Variants of a minibinder against a bacterial sigma-70 region 4 domain protein

The binder covers a mostly helical surface of its target, a bacterial RNA polymerase sigma factor 70 region 4 type 2 domain-containing protein. Aliphatic and aromatic side chains lie there alongside charged and polar ones.

Target sequence: MNNETFTRVAEKIRELHSSYADILSLKFFYYYEDEEISRILNITPENVRTRLHRARKSLIRLLSQEQEATNHE

The starting design is a 91-residue minibinder with three helices: MSAEDERIERIIAFLLMRLSVLKYSGRKMASGEEKATEEDVEEWKGATELVTKILEELRKNHPDLFERAVRKWRAGMKKAKEETGEEDEEE

Structure prediction before any mutation:
Amino acid sequence: MNNETFTRVAEKIRELHSSYADILSLKFFYYYEDEEISRILNITPENVRTRLHRARKSLIRLLSQEQEATNHE
Amino acid sequence: MSAEDERIERIIAFLLMRLSVLKYSGRKMASGEEKATEEDVEEWKGATELVTKILEELRKNHPDLFERAVRKWRAGMKKAKEETGEEDEEE
Repeated sequence: MNNETFTRVAEKIRELHSSYADILSLKFFYYYEDEEISRILNITPENVRTRLHRARKSLIRLLSQEQEATNHE
Repeated sequence: MSAEDERIERIIAFLLMRLSVLKYSGRKMASGEEKATEEDVEEWKGATELVTKILEELRKNHPDLFERAVRKWRAGMKKAKEETGEEDEEE
């Protein structure tokens, strides 16, 4: 069923990005600024920017791979 | 609301957040603030097409749950601005 397929994709994305989920959620769901994220995670603001960049690239790659798998069905 | 409805609503919210990440990344690549190869752009296009397709199907199949998720998403944005902007804002 299409809804079941979409549910599995979203859950898989959440599972695979659990290590990045905190920083992406802080920035894009809770709208914290990088300095606030820096204090929450106890890392430098520059490290926040680096981790956000990596998290975004990982998410894009994962979604791109899932898009290819969905297209084979 | 049933357990299935709650799961679907959370998936919509999850995908809305992911779309926001994708739009942010697209702006950074387009502006040149982040270097992007042709492969990076193609991955971004594929990711964006997938998320958009799933969200559109969810909007069509579950319009009430979709609207609720969007409303909660927008309320979260407004609350975050109040906590960071207005609480610290000097006259």

All structures here are computed, and each outcome reflects a prediction about the interface rather than a measured affinity. Every trial edits the running best, which is initially the starting design.

1. A47R replaces a small alanine in binder helix 2 that rests against target Ile60 and Leu63. The sequence containing A47R is predicted to bind the target far more loosely. No reliable bound arrangement emerges, so its contacts are unknown. A long, charged arginine probably cannot fit where a methyl group meets two hydrophobic side chains.

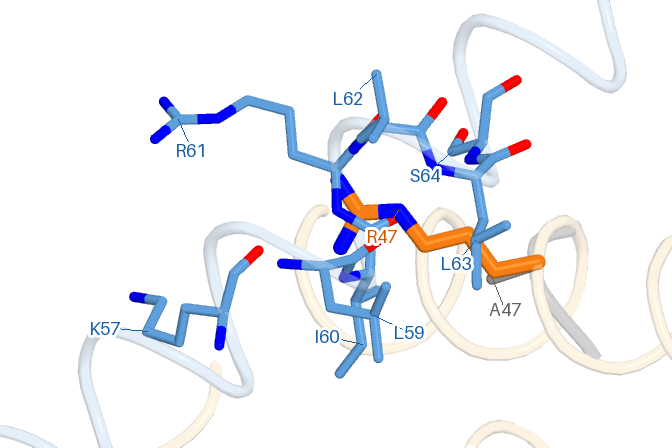
A47R laid onto the earlier design's pose near target Ile60 and Leu63, with the old side chain gray, the new one orange and target residues blue. Throughout, dashed lines are the polar contacts of just the one model drawn; the description keeps to bonds found in a majority of the models.

2. E34Y changes a binder loop glutamate that forms a salt bridge with target Arg56. With this variant, binding is expected to decrease sharply relative to the running best. The binder cannot be placed on the target with confidence. Tyrosine is bulkier and uncharged, so loss of the ion pair is a likely cause.

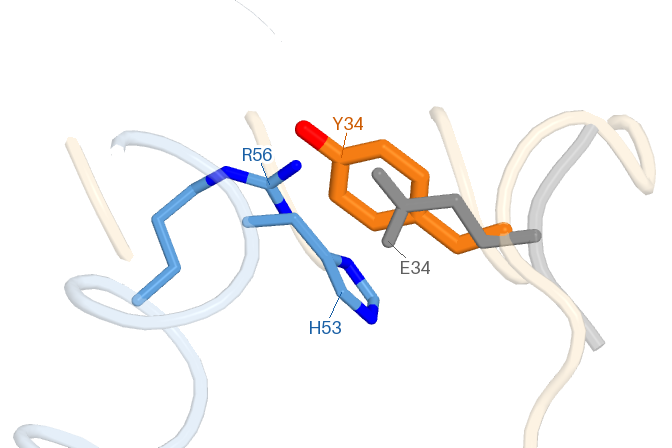
E34Y superimposed on the earlier design's pose, beside target His53 and Arg56.

3. A47G/L50V shortens two side chains in binder helix 2: Ala47, which touches target Ile60 and Leu63, and Leu50, which lies against target Glu66 and Gln67. There is reason to expect that the pair makes binding much weaker. The modelled complex is too uncertain to interpret. Both edits remove nonpolar surface and introduce residues less suited to a helix, but their effects cannot be separated.

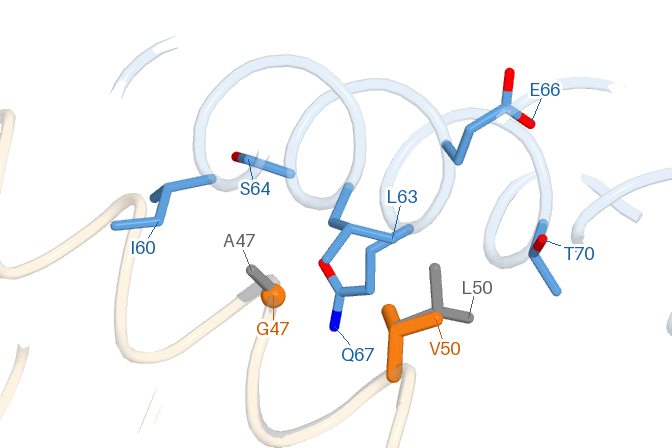
A47G/L50V laid onto the earlier design's pose, near target Ile60, Leu63, Glu66 and Gln67.

4. G76R adds a side chain in binder helix 3, where glycine only grazes target Tyr31. The sequence containing G76R is predicted to bind more tightly and becomes the running best. Arg76 lies against target Phe29 and Tyr31 and hydrogen bonds to the Phe29 backbone, while binder Met17 loses contact with target Leu24. Arginine plausibly suits this site because its long stem covers aromatic surface while its tip donates a hydrogen bond.

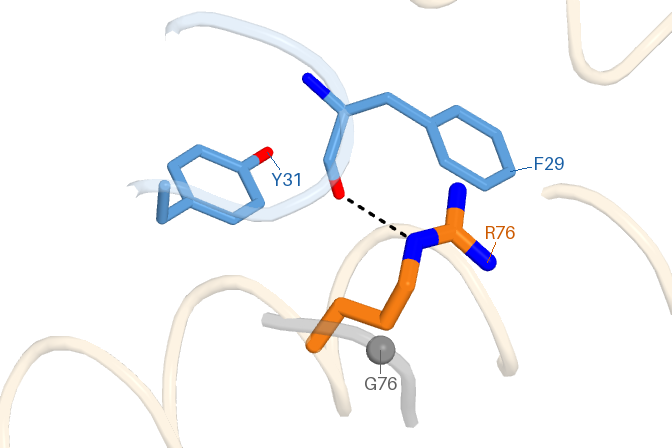
G76R with target Phe29 and Tyr31.

5. F14L alters a phenylalanine in binder helix 1 that touches target Ile13 and Arg14 in the starting design but has no persistent contact in the running best. Binding of this variant is expected to decrease greatly. No dependable placement is obtained, and the contacts of the running best do not explain the loss.

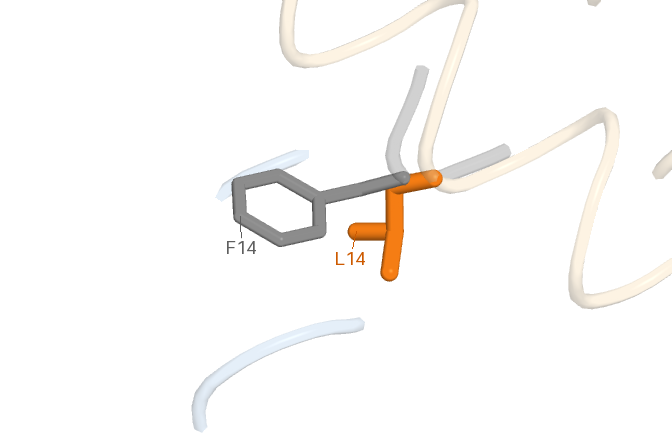
F14L laid onto the earlier design's pose, with no target residue close enough to draw.

6. Y24Q removes a ring in binder helix 1 that leans on target Phe28 and Arg56. There is reason to expect that Y24Q makes binding far weaker. The variant's position on the target is uncertain. Glutamine probably cannot replace the broad, flat face that tyrosine offers to both a phenyl ring and an arginine.

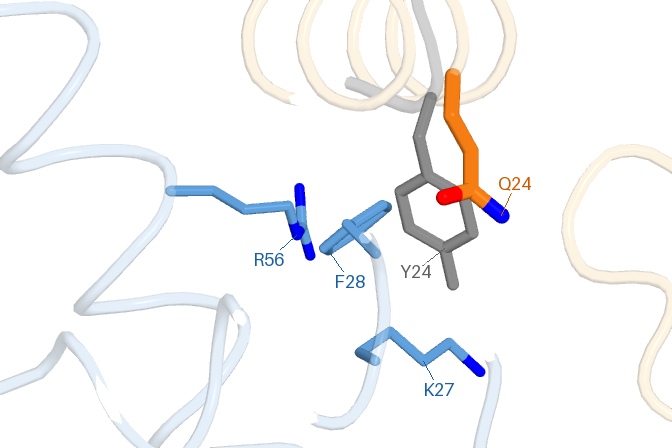
Y24Q superimposed on the earlier design's pose, with target Lys27, Phe28 and Arg56.

7. E34Y recurs, now alongside Arg76, and again replaces the binder glutamate paired with target Arg56. The resulting sequence is predicted to bind far more loosely. Once more there is no trustworthy complex, which suggests that the added helix 3 contacts cannot compensate for this change in the loop.

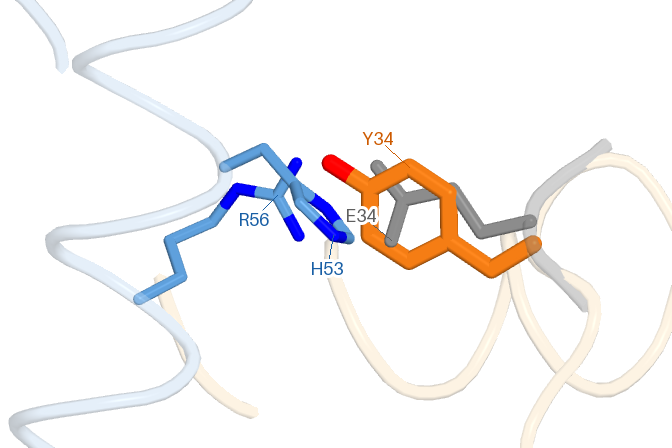
E34Y laid onto the earlier design's pose, near target His53 and Arg56.

8. L50M exchanges the binder helix 2 leucine beside target Glu66 and Gln67 for an unbranched methionine. Binding is expected to decrease relative to the running best. Met50 keeps both neighbors and also reaches target Leu63, so lost contacts are not the explanation. The more flexible side chain may cost more to hold in place.

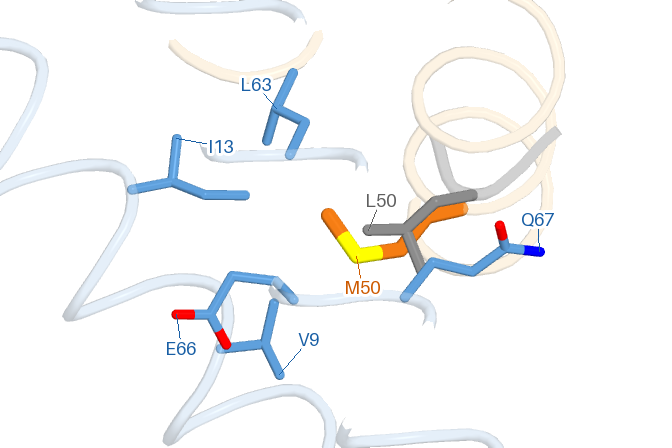
L50M with target Val9, Ile13, Leu63, Glu66 and Gln67.

9. R76M replaces the binder arginine that contacts target Phe29 and Tyr31 and hydrogen bonds to the Phe29 backbone. There is reason to expect that R76M makes binding weaker. Met76 touches target Phe29 and Tyr30, and binder Phe14 regains contact with target Ile13. The hydrogen bond is gone, however, and nonpolar contact alone apparently does not make up for it.

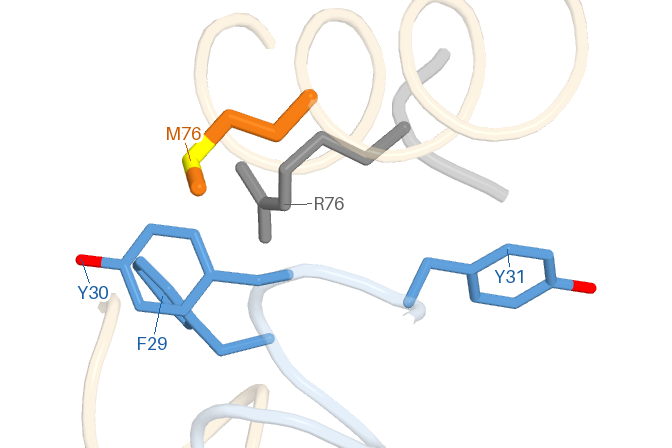
R76M with target Phe29, Tyr30 and Tyr31.

10. G46K/W73K introduces two lysines into the binder. Gly46 in helix 2 only brushes target Gln67, while Trp73 in helix 3 hydrogen bonds to target Tyr31. The sequence containing both edits is predicted to bind far more tightly, and both join Arg76 in the running best. Lys46 runs along target Ser64, Gln67 and Glu68, forming a salt bridge with Glu68. Lys73 touches Tyr31 without the hydrogen bond. Elsewhere, binder Tyr24 gains contact with target Lys27, and binder Asp40 loses its salt bridge to target Lys57. The new ion pair and the replacement of a helical glycine are plausible contributors, although neither edit is tested alone.

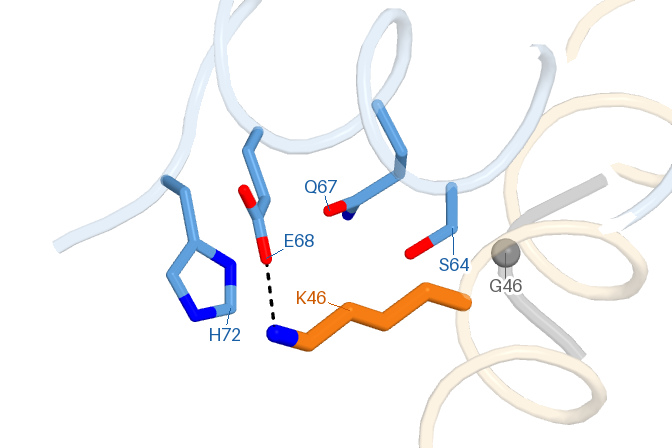
G46K with target Ser64, Gln67, Glu68 and His72.

11. R76Y substitutes a ring for the binder arginine, which now touches target Phe29, Tyr30 and Tyr31 and retains its backbone hydrogen bond. With this variant, binding is expected to decrease. Tyr76 meets the same aromatic residues but lacks that bond. Among other shifts, binder Lys73 gains a hydrogen bond to target Tyr31, and binder Glu34 loses one to target His53. Taken with R76M, the result suggests that the bond to the Phe29 backbone is what sets arginine apart.

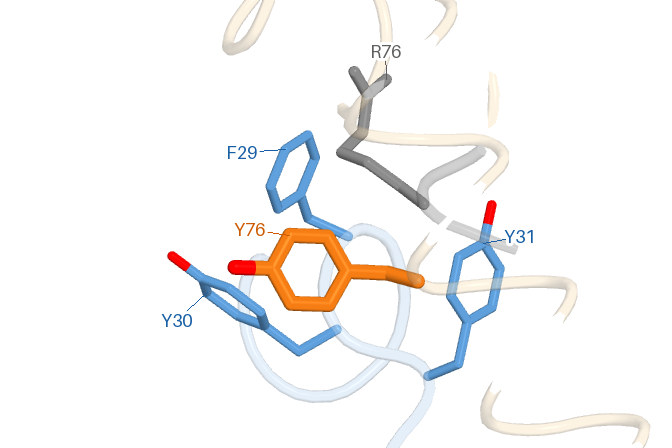
R76Y with target Phe29, Tyr30 and Tyr31.

12. V21L/E83W changes binder Val21 in helix 1, nestled among target Leu24, Phe28, Arg56 and Leu59, and binder Glu83 in helix 3, which has no lasting target contact. There is reason to expect that the pair makes binding much weaker. Leu21 loses Leu59 but keeps the other neighbors, and Trp83 gains no stable partner. Leucine may fit this hollow less well than the compact valine, though an indirect effect of the tryptophan cannot be excluded.

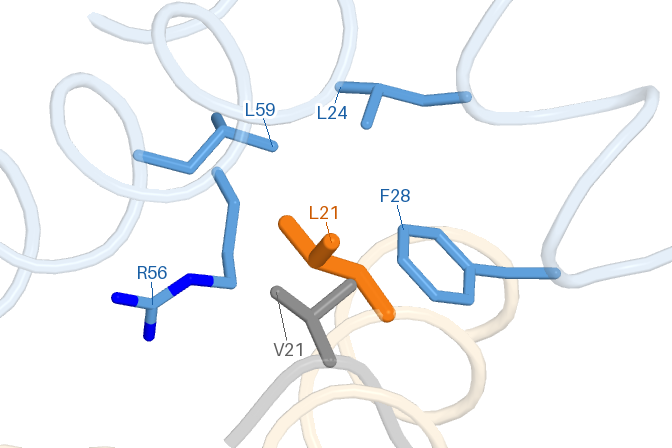
V21L with target Leu24, Phe28, Arg56 and Leu59.

13. M17Y replaces a methionine in binder helix 1 that sits against target Phe28 and Phe29. The sequence containing M17Y is predicted to bind far more loosely. It yields no credible bound arrangement. Methionine can bend around neighboring rings, whereas a rigid tyrosine may crowd them or bury its hydroxyl without a partner.

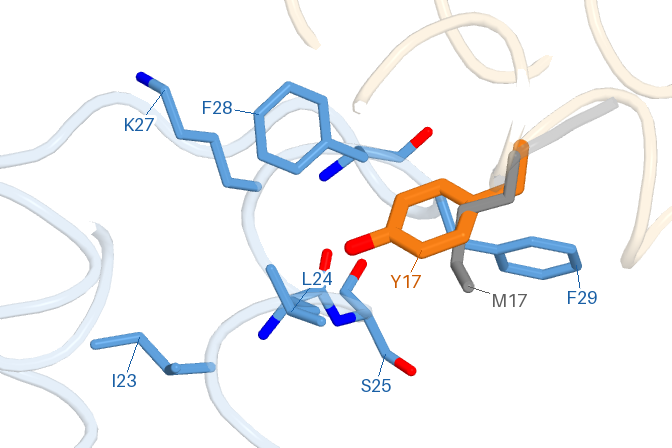
M17Y laid onto the earlier design's pose, near target Leu24, Phe28 and Phe29.

14. R18P places proline in binder helix 1, where arginine contacts target Leu59. Binding of this variant is expected to increase, and it becomes the running best. Pro18 only skims target Ile13, Leu59 and Leu63. Binder Arg7 gains a hydrogen bond to target Thr7, and binder Phe14 settles against target Ala10 and Ile13. Binder Val21 and Tyr24 lose contact with target Leu24 and Lys27, respectively. Proline usually disrupts helices, but here it may help by repositioning the early part of helix 1 or by removing a bulky charge from hydrophobic surroundings.

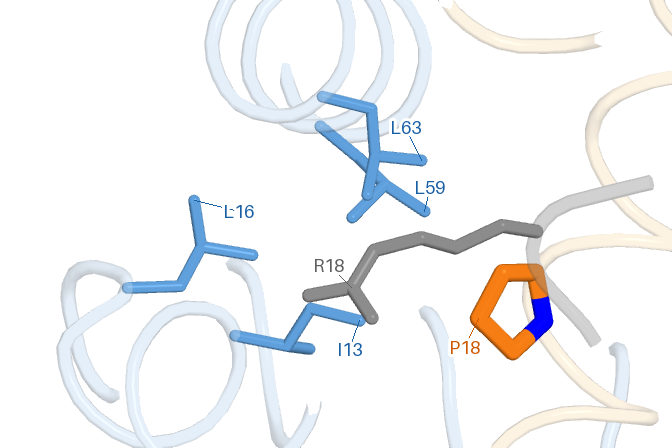
R18P with target Ile13, Leu16, Leu59 and Leu63.

15. M77K puts a charge in binder helix 3, where methionine touches target Tyr31. There is reason to expect that M77K makes binding neither appreciably stronger nor weaker, and it is not carried forward. Lys77 still meets Tyr31, and binder Leu50 gains contact with target Val9. The aliphatic stem of lysine probably serves much as methionine does.

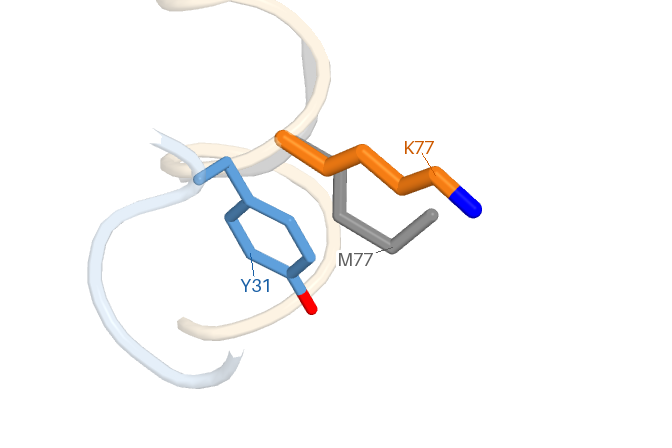
M77K with target Tyr31.

16. F14L/M77K edits binder Phe14, now against target Ala10, Ile13 and Arg14, and binder Met77, beside target Tyr31. The sequence containing both is predicted to bind with about the same tightness, and the running best is retained. Both new residues keep the old contacts, while binder Ile11 and Pro18 close in on target Ala10 and Leu59, respectively. The contrast with trial 5 suggests that tolerance of Leu14 depends on the surrounding sequence.

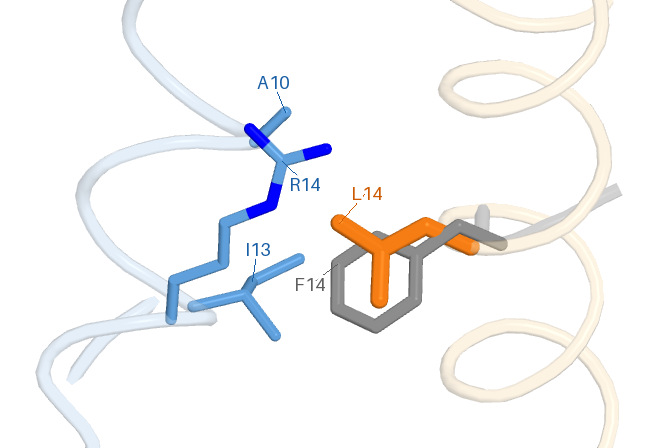
F14L with target Ala10, Ile13 and Arg14.

The best design overall is that of trial 14. It carries R18P/G46K/W73K/G76R, has a confidently modelled interface, and is predicted to bind far more tightly than the starting design.

Final sequence: MSAEDERIERIIAFLLMPLSVLKYSGRKMASGEEKATEEDVEEWKKATELVTKILEELRKNHPDLFERAVRKKRARMKKAKEETGEEDEEE

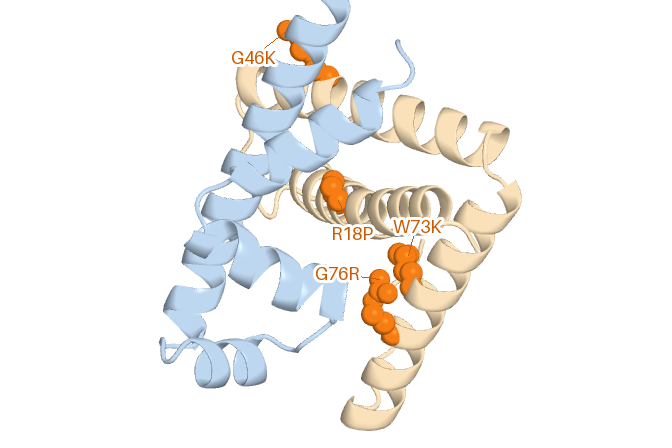
The whole final complex, with the target pale blue, the binder pale orange and side chains that differ from the start as orange spheres.

Against this target, the predictions favor a closely fitted nonpolar center. On the binder, this means flexible Met17 against target Phe28 and Phe29, aromatic Tyr24 against target Phe28 and Arg56, and small Ala47 against target Ile60 and Leu63. Leucine is preferred to methionine at binder position 50. Compact Val21 also seems worth keeping, although it is changed only in a pair. Proline is favored over arginine at position 18, in the one background tested.

Around that center, the predictions favor specific polar partners: an acidic binder residue 34 for target Arg56, and an arginine at 76 that reaches the target Phe29 backbone. Lysines at 46 and 73 are favored together, the first pairing with target Glu68. Binder position 77 accepts methionine or lysine, whereas position 14 accepts leucine in only one of the settings tried. The changes to avoid are a large, charged residue at 47, a rigid ring at 17, and loss of the ring at 24, the charge at 34 or the hydrogen bond at 76.